The target was 3-deoxy-8-phosphooctulonate synthase from Gammaproteobacteria.

Target sequence: MKVITDVHDDTPLDEVASVVDVLQTPAFLVRQTGFIQRVASMGKPVNIKKGQWIHPADMAPVVEKCRAVGNEDIWLCDRGTSFGFGQLVNYMPGLTIMKETGCKVVMDATHSVQMLGTLNGSTGGDRYHVPAIERAAVAIGIDGLFHGNTSRPR

Starting minibinder: MLTKKEKERKRAIELMRKARNGELTEKDLEENPEIARAANSVMLSISLDGKIQGPFIEIPEELR

Computed backbone of the complex, before any changes:
Amino acid sequence: MKVITDVHDDTPLDEVASVVDVLQTPAFLVRQTGFIQRVASMGKPVNIKKGQWIHPADMAPVVEKCRAVGNEDIWLCDRGTSFGFGQLVNYMPGLTIMKETGCKVVMDATHSVQMLGTLNGSTGGDRYHVPAIERAAVAIGIDGLFHGNTSRPR
Amino acid sequence: MLTKKEKERKRAIELMRKARNGELTEKDLEENPEIARAANSVMLSISLDGKIQGPFIEIPEELR
């Protein structure tokens, strides 16, 4: 069975890369050149989450950072775009913009419906809309879905 | 002595290795029932804190 895992700047990359098939980078580190290039140099495919504040076209420089260290197996993951206070939206043209880099494009619709800072103190989301968002992303022609199971029923 | 966070990470790395190498035990599946639910996925997502996240699904080429 193939395995993917999130890595962070304090992750023992050599050990983790030896036991997984794909390394995934968190959205908030997408601009950290040293981190991105260190992950990309591990000899594994890299799934790069787009920052919620980043225009999809600005993922092209991130792709070039990975290519500069010899990694050609790059995936770009859309997990929603910031809109106002504590809300994300799905900027659907962003998926086609990222496909223009020649990388595989992945949709994480589950994270895209999360509302941060809820009164309950937990990250919640309106999972009712996830299937419709996934169908729309597939219709655009994405390469993969990250089908999140982010919470158990309360 | 390992911290609680370091113990979770070591256990998650071992689970990743077992899943990748086809070495998951019956106990591993009982403790991580999400793995069985991900049986049709292309890829199993395991975080370093030991959570099994939803499956990664590759879109068939004819639908891209």

Every structure and binding effect described here was computed, not measured.

The first mutant, with binder edits Met43→Gln and Glu58→Leu, ranked worse than the starting baseline. Met43, on the binder's first strand, had packed against target Lys2, Val3, Ile4, Val22 and Trp75, while Glu58, on the second strand, made little contact. The mutant could not be placed reliably. A polar glutamine may have suited that largely hydrophobic patch poorly, but neither edit was isolated.

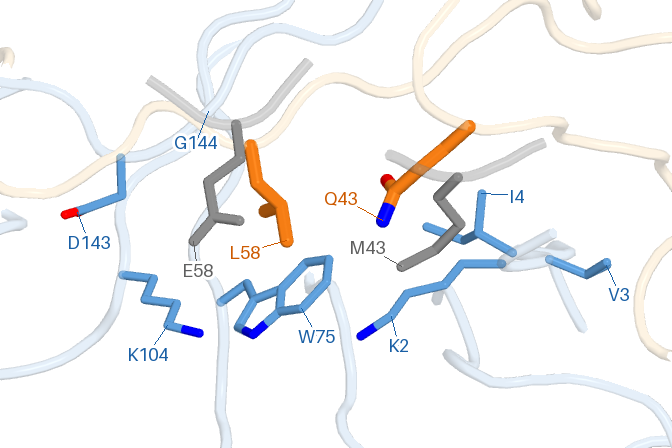
Met43→Gln and Glu58→Leu, with old side chains in gray, new ones in orange, and target residues including Ile4, Trp75 and Lys104 in blue. Dashes in these pictures mark polar contacts in a single prediction; only those that persist from model to model count as bonds in the text.

Ile46→Tyr with Gly54→Tyr ranked about level with the baseline. On the first strand, position 46 lost its contact with target Val3 but kept its backbone hydrogen bonds to Ile4 and Thr5. On the second, Tyr54 reached target Thr110, His111 and Gly148. Gains and losses may have cancelled, and neither edit was kept.

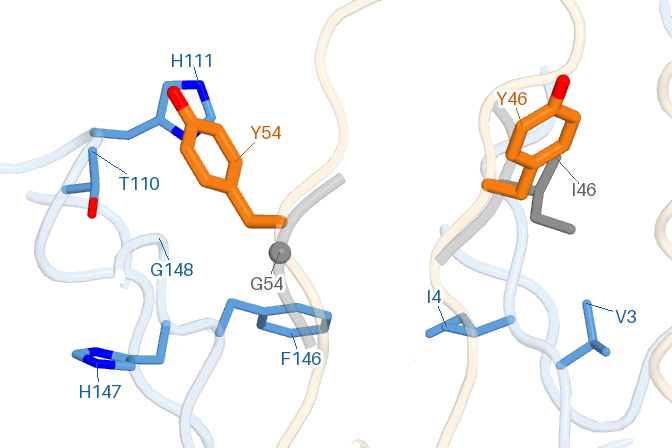
Ile46→Tyr and Gly54→Tyr with target Val3, Ile4, Thr110 and His111.

Arg20→Trp with Leu44→Trp was strongly disfavored by the calculation. Arg20, on the binder's first helix, had formed a salt bridge with target Asp21 and a hydrogen bond to the Ser18 backbone. First-strand Leu44 had rested on target Met1. No dependable pose emerged, so the lost charge and the added bulk both remained possible causes.

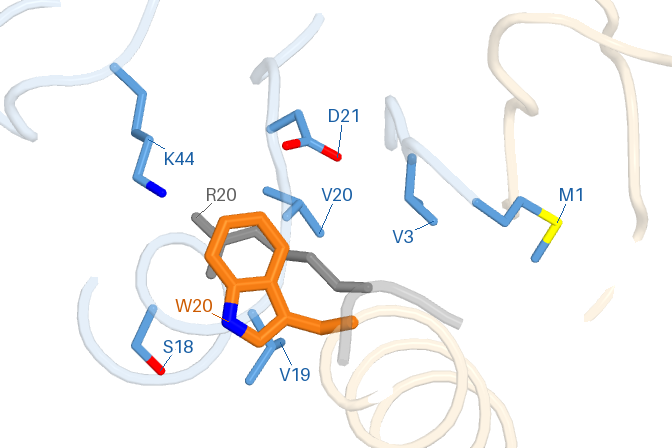
Arg20→Trp near target Ser18, Val19 and Asp21.

For Arg20→Lys with Phe56→Val, the predicted effect was neutral, and the baseline stayed. Lysine preserved the salt bridge to target Asp21 and hydrogen-bonded to the Val20 backbone. On the second strand, valine gave up the ring's packing against target Trp75, Val106 and Phe146, at surprisingly little apparent cost.

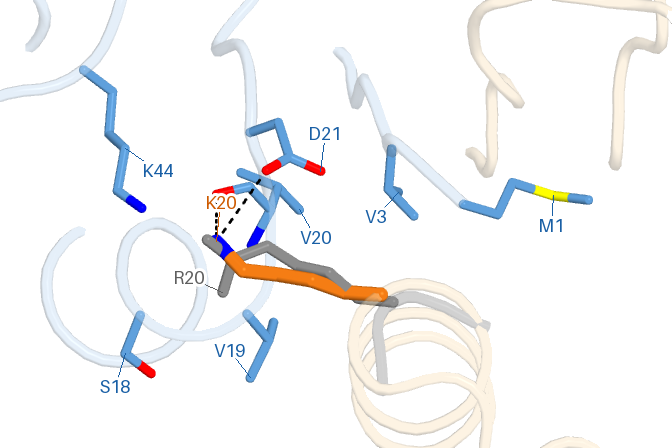
Arg20→Lys beside target Val20 and Asp21.

Arg20→Asp with Gly54→Arg ranked far worse, and its binding mode was uncertain. Aspartate would face target Asp21 with a like charge, plausibly turning attraction into repulsion, though a long arginine in place of the binder's glycine may also have interfered.

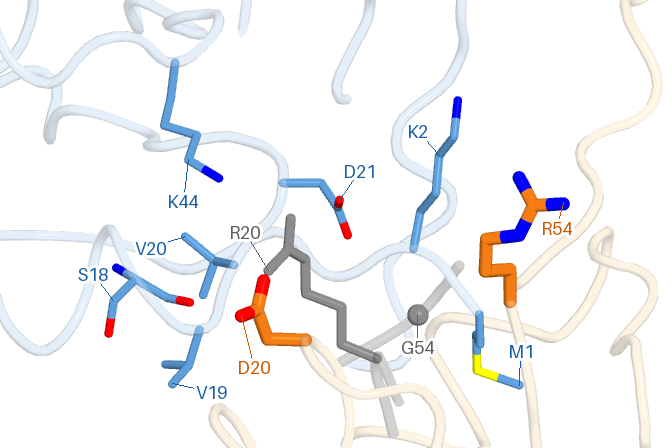
Arg20→Asp and Gly54→Arg overlaid on the baseline pose, with target Ser18, Asp21 and Lys44.

Ile13→Leu with Arg20→Glu was expected to reduce affinity. Ile13, on the first helix, had lain against target Glu15, Val16 and Val19. The new contacts could not be read with confidence, but an acid beside target Asp21 seemed a likelier cause than the conservative leucine.

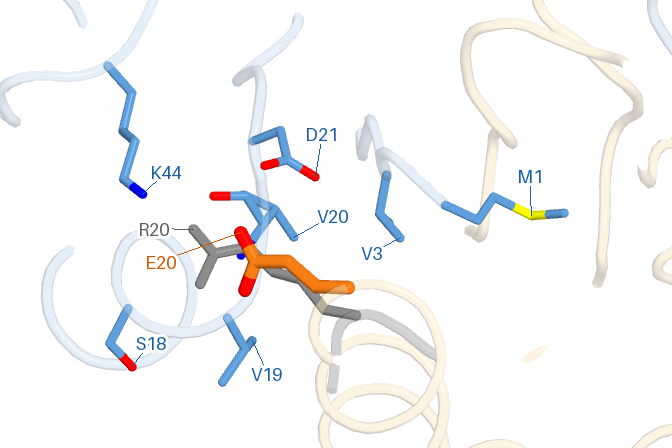
Arg20→Glu near target Asp21 and Lys44.

The predicted effect of Leu44→Glu with Ile46→Leu was negative. Both original residues had paired through their backbones with the target strand around Ile4, while their side chains covered target Met1 and Val3. The mutant had no trustworthy pose. Adding a charge and removing a strand-favoring β-branched residue may have unsettled the pairing.

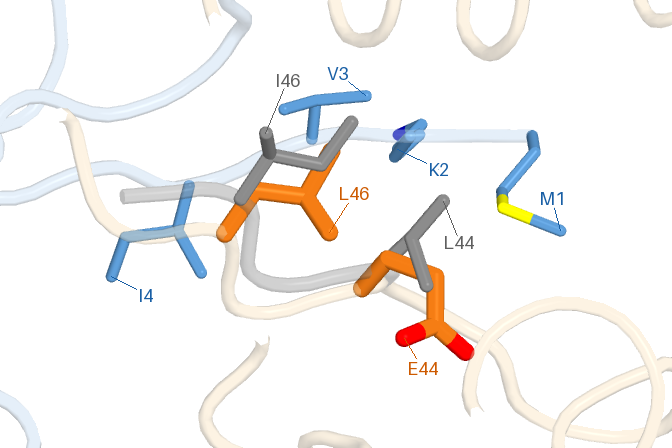
Leu44→Glu and Ile46→Leu along target Met1 to Ile4.

Ala19→Leu was expected to enhance affinity greatly and became the new baseline. This first-helix alanine had only grazed target Met1 and Val3, whereas leucine packed on both, apparently filling a hydrophobic gap. Binder Val42 also gained a backbone hydrogen bond with target Lys2, and binder Leu48 reached target Val16.

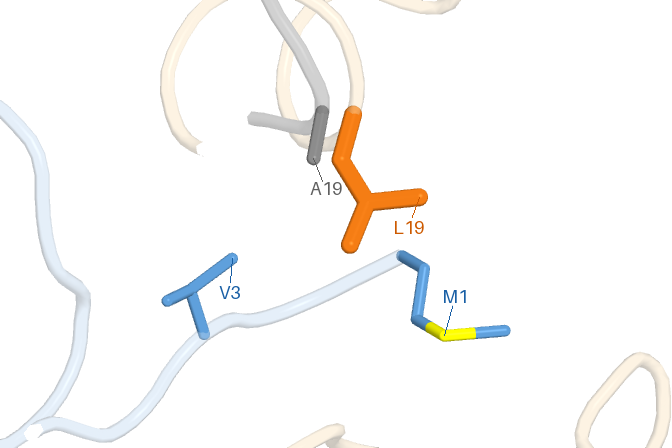
Ala19→Leu beside target Met1 and Val3.

Glu58→Tyr ranked far worse than this baseline. Glutamate had hardly met target Asp143 and Gly144, while tyrosine packed on Trp75. The backbone bond between binder Val42 and target Lys2 disappeared, but the contacts did not clearly explain so large a drop.

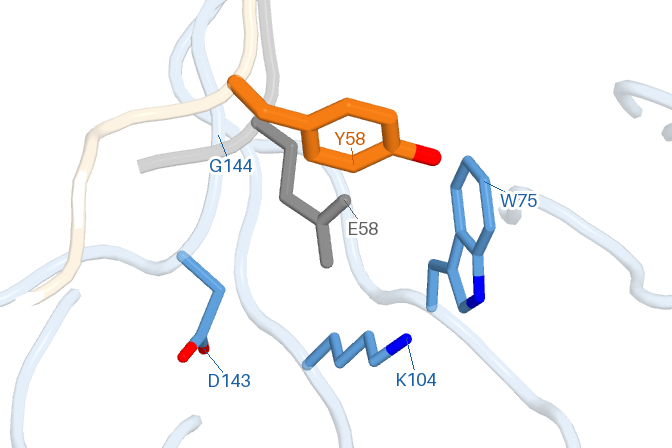
Glu58→Tyr among target Trp75, Lys104, Asp143 and Gly144.

Met43→Tyr with Ser45→Val left the ranking essentially unchanged and was not carried forward. Tyrosine retained most of methionine's contacts, including target Ile4, Val22 and Trp75. Valine, on the same strand, kept target Phe146 and added Ile4. The patch seemed to accept another large, mostly nonpolar side chain.

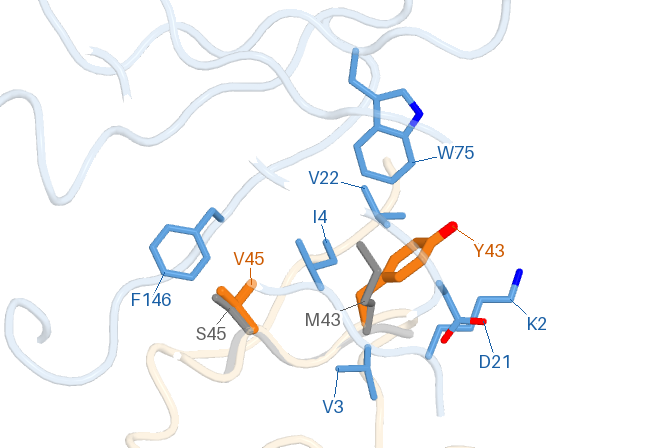
Met43→Tyr and Ser45→Val with target Ile4, Val22, Trp75 and Phe146.

Ile13→Asn was expected to reduce affinity sharply. Isoleucine had packed against target Glu15 and Val19, and asparagine kept the Val19 contact while hydrogen-bonding to Glu15. The new bond was probably poor compensation for less nonpolar surface against this target helix.

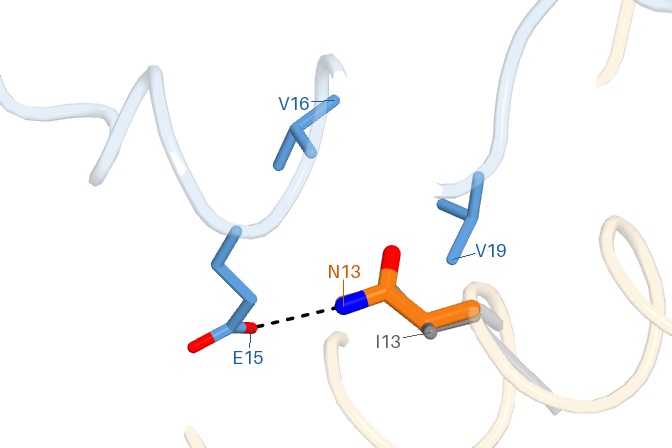
Ile13→Asn facing target Glu15, Val16 and Val19.

Pro55→Ser with Ile57→Gln was favored by the calculation, and both edits entered the baseline. These second-strand positions kept their backbone bonds to target His147 and Leu145. Serine lost proline's packing on target His147 and Thr150, while glutamine hydrogen-bonded to His147, which isoleucine had only leaned on, and packed on Leu145. Either that polar contact or the removal of proline from a strand could have helped.

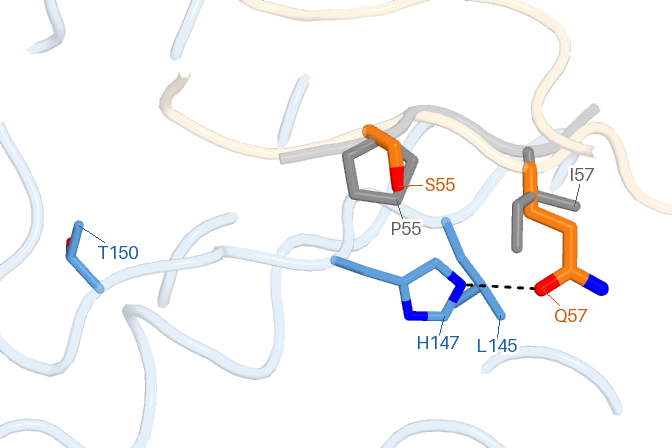
Pro55→Ser and Ile57→Gln with target Leu145, His147 and Thr150.

Arg20→Gln with Ile46→Met had a strongly negative predicted effect, and the complex could not be modelled convincingly. Neutral glutamine could not replace the salt bridge to target Asp21. That fitted the earlier results at position 20, although methionine, at a position that had paired with target Ile4, may have contributed.

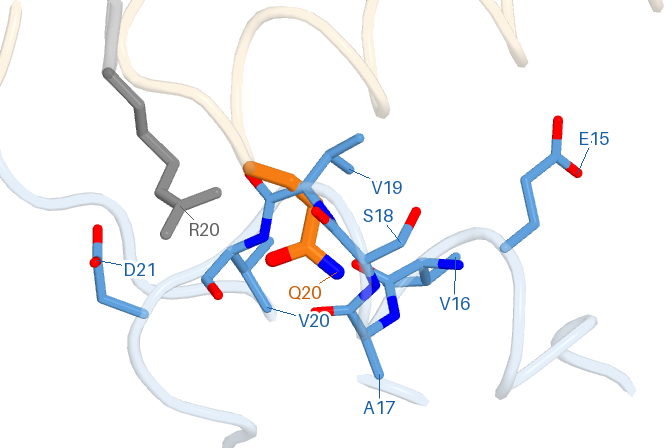
Arg20→Gln overlaid on the baseline pose, with target Glu15 to Asp21.

Ile13→Trp with Leu48→Ser ranked worse. Tryptophan spread onto target Pro12 and Val16, but the salt bridge from binder Lys10 to target Glu15 was lost. In the binder loop, serine gave up leucine's packing on target Thr11 and Val16. Either loss might have outweighed the ring's wider reach.

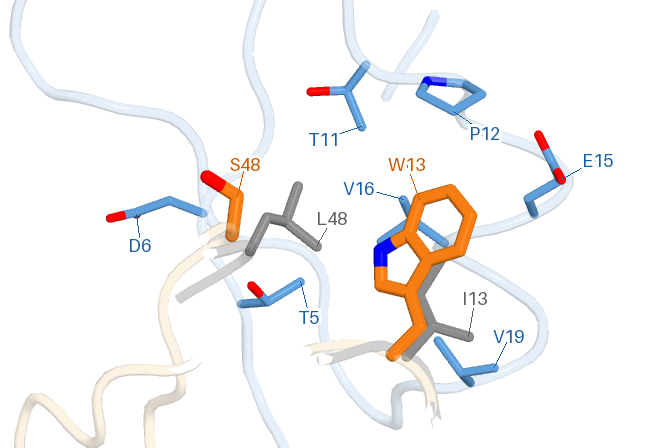
Ile13→Trp and Leu48→Ser with target Thr11, Pro12, Glu15 and Val16.

Glu58→Val made no appreciable difference to the ranking and was not kept. Like glutamate, valine only brushed target Asp143 and Gly144. This suggested that the earlier tyrosine penalty had more to do with the ring than with the missing charge.

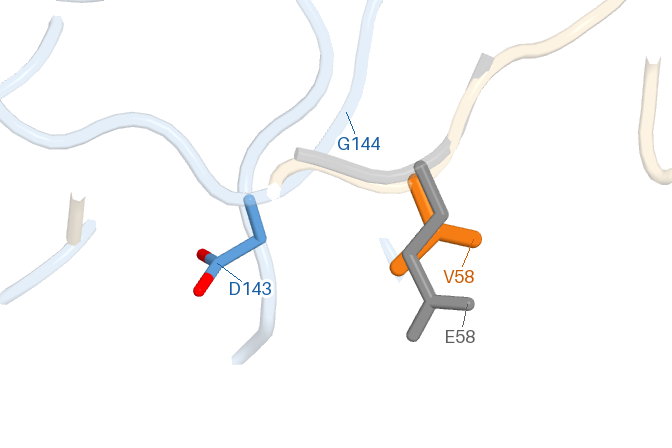
Glu58→Val near target Asp143 and Gly144.

The calculation disfavored Ser45→Gly with Ile59→Lys. Glycine lost serine's contact with target Phe146. Lysine, in the loop after the second strand, kept the backbone bond to target Asp143 but lost isoleucine's packing on Val138, Ile142 and Leu145. Binder Arg64 also lost its salt bridge to target Asp143. A charge at a hydrophobic site and a more flexible strand were both plausible causes.

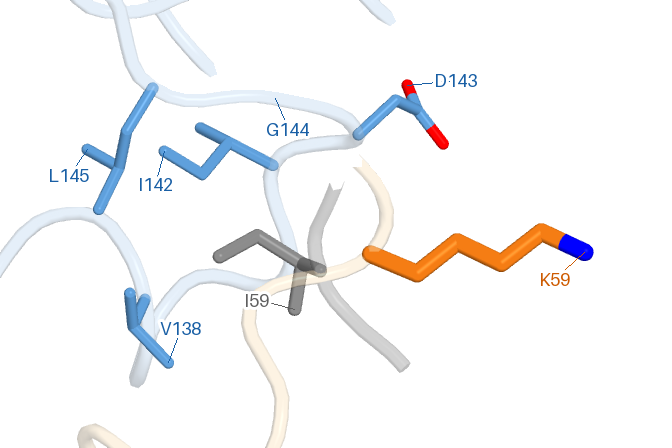
Ile59→Lys with target Val138, Ile142, Asp143 and Leu145.

The reversion Leu19→Ala ranked about the same, so leucine stayed. Alanine lost the packing on target Met1 and Val3 but made a backbone bond with Met1, and binder Ile46 picked up target Val3. These shifts may have compensated, and leucine's large earlier benefit seemed to depend on the surrounding sequence.

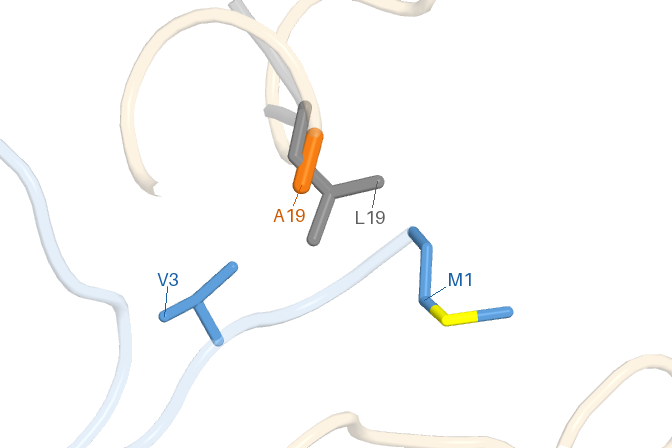
Leu19→Ala beside target Met1 and Val3.

Ala38→Val, on the binder's third helix, was expected to reduce affinity. Valine packed on target Met1, which alanine had scarcely reached, while binder Gln57 lost its packing on target Leu145. The contacts offered no clear reason for the decline.

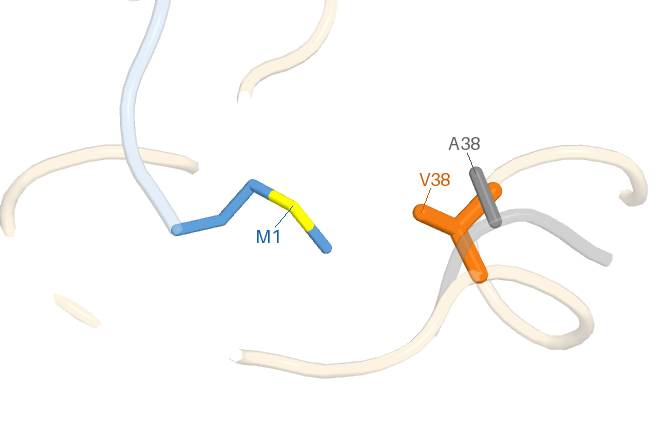
Ala38→Val next to target Met1.

Ile13→Leu with Val42→Asp ranked better, and both edits were kept. Leucine added target Val16 to the contacts with Glu15 and Val19. First-strand Asp42, like valine, only skirted target Met1 and Lys2, though its charge may have suited that lysine. Salt bridges appeared from binder Arg9 to target Glu15 and from binder Glu58 to target Lys104. Neither edit could be credited alone.

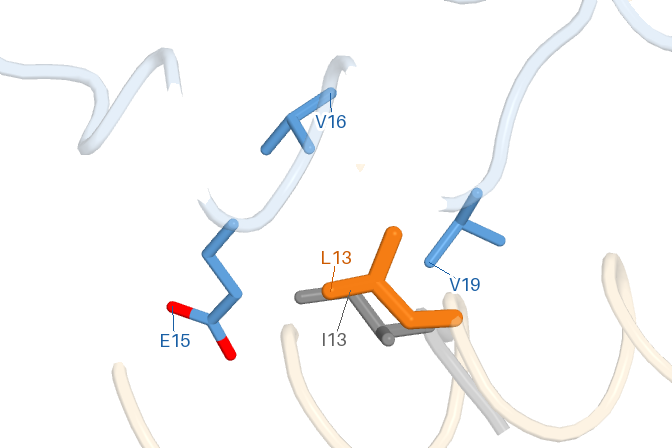
Ile13→Leu facing target Glu15, Val16 and Val19.

That mutant was the best overall. Carrying Ile13→Leu, Ala19→Leu, Val42→Asp, Pro55→Ser and Ile57→Gln, it ranked far better than the start and had a confidently predicted interface.

Final sequence: MLTKKEKERKRALELMRKLRNGELTEKDLEENPEIARAANSDMLSISLDGKIQGSFQEIPEELR

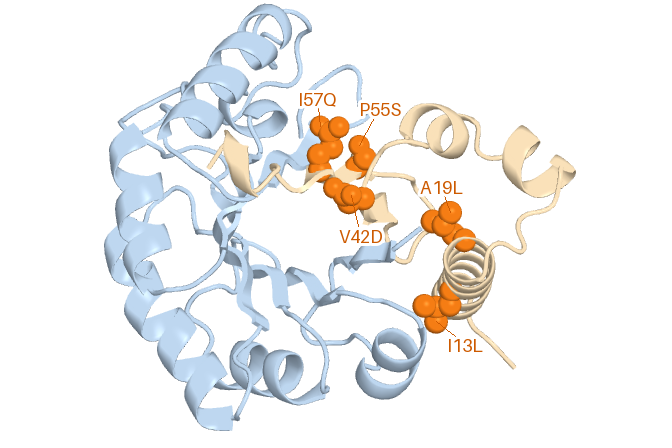
The final complex, with the target in pale blue, the binder in pale orange and side chains that differ from the start as orange spheres.

Overall, the predictions favored a binder that paired backbones with two target strands: binder positions 44 and 46 with target Lys2 and Ile4, and binder 55, 57 and 59 with target His147, Leu145 and Asp143. Around these, they favored an aliphatic residue at binder position 13 against the target helix, and a positive charge at 20 facing target Asp21. Large, mostly nonpolar side chains seemed to suit 43, 48 and 59, though the evidence there and at 20 came from paired edits. Leucine at 19 helped greatly in one background but was dispensable in another. Ser55 with Gln57, and Leu13 with Asp42, were favored as pairs.

The predictions argued against asparagine at 13, valine at 38 and tyrosine at 58, each tested alone. They also disfavored every mutant that removed the positive charge at 20 or replaced the hydrophobic residue at 43, 44, 48 or 59 with a clearly polar or charged one.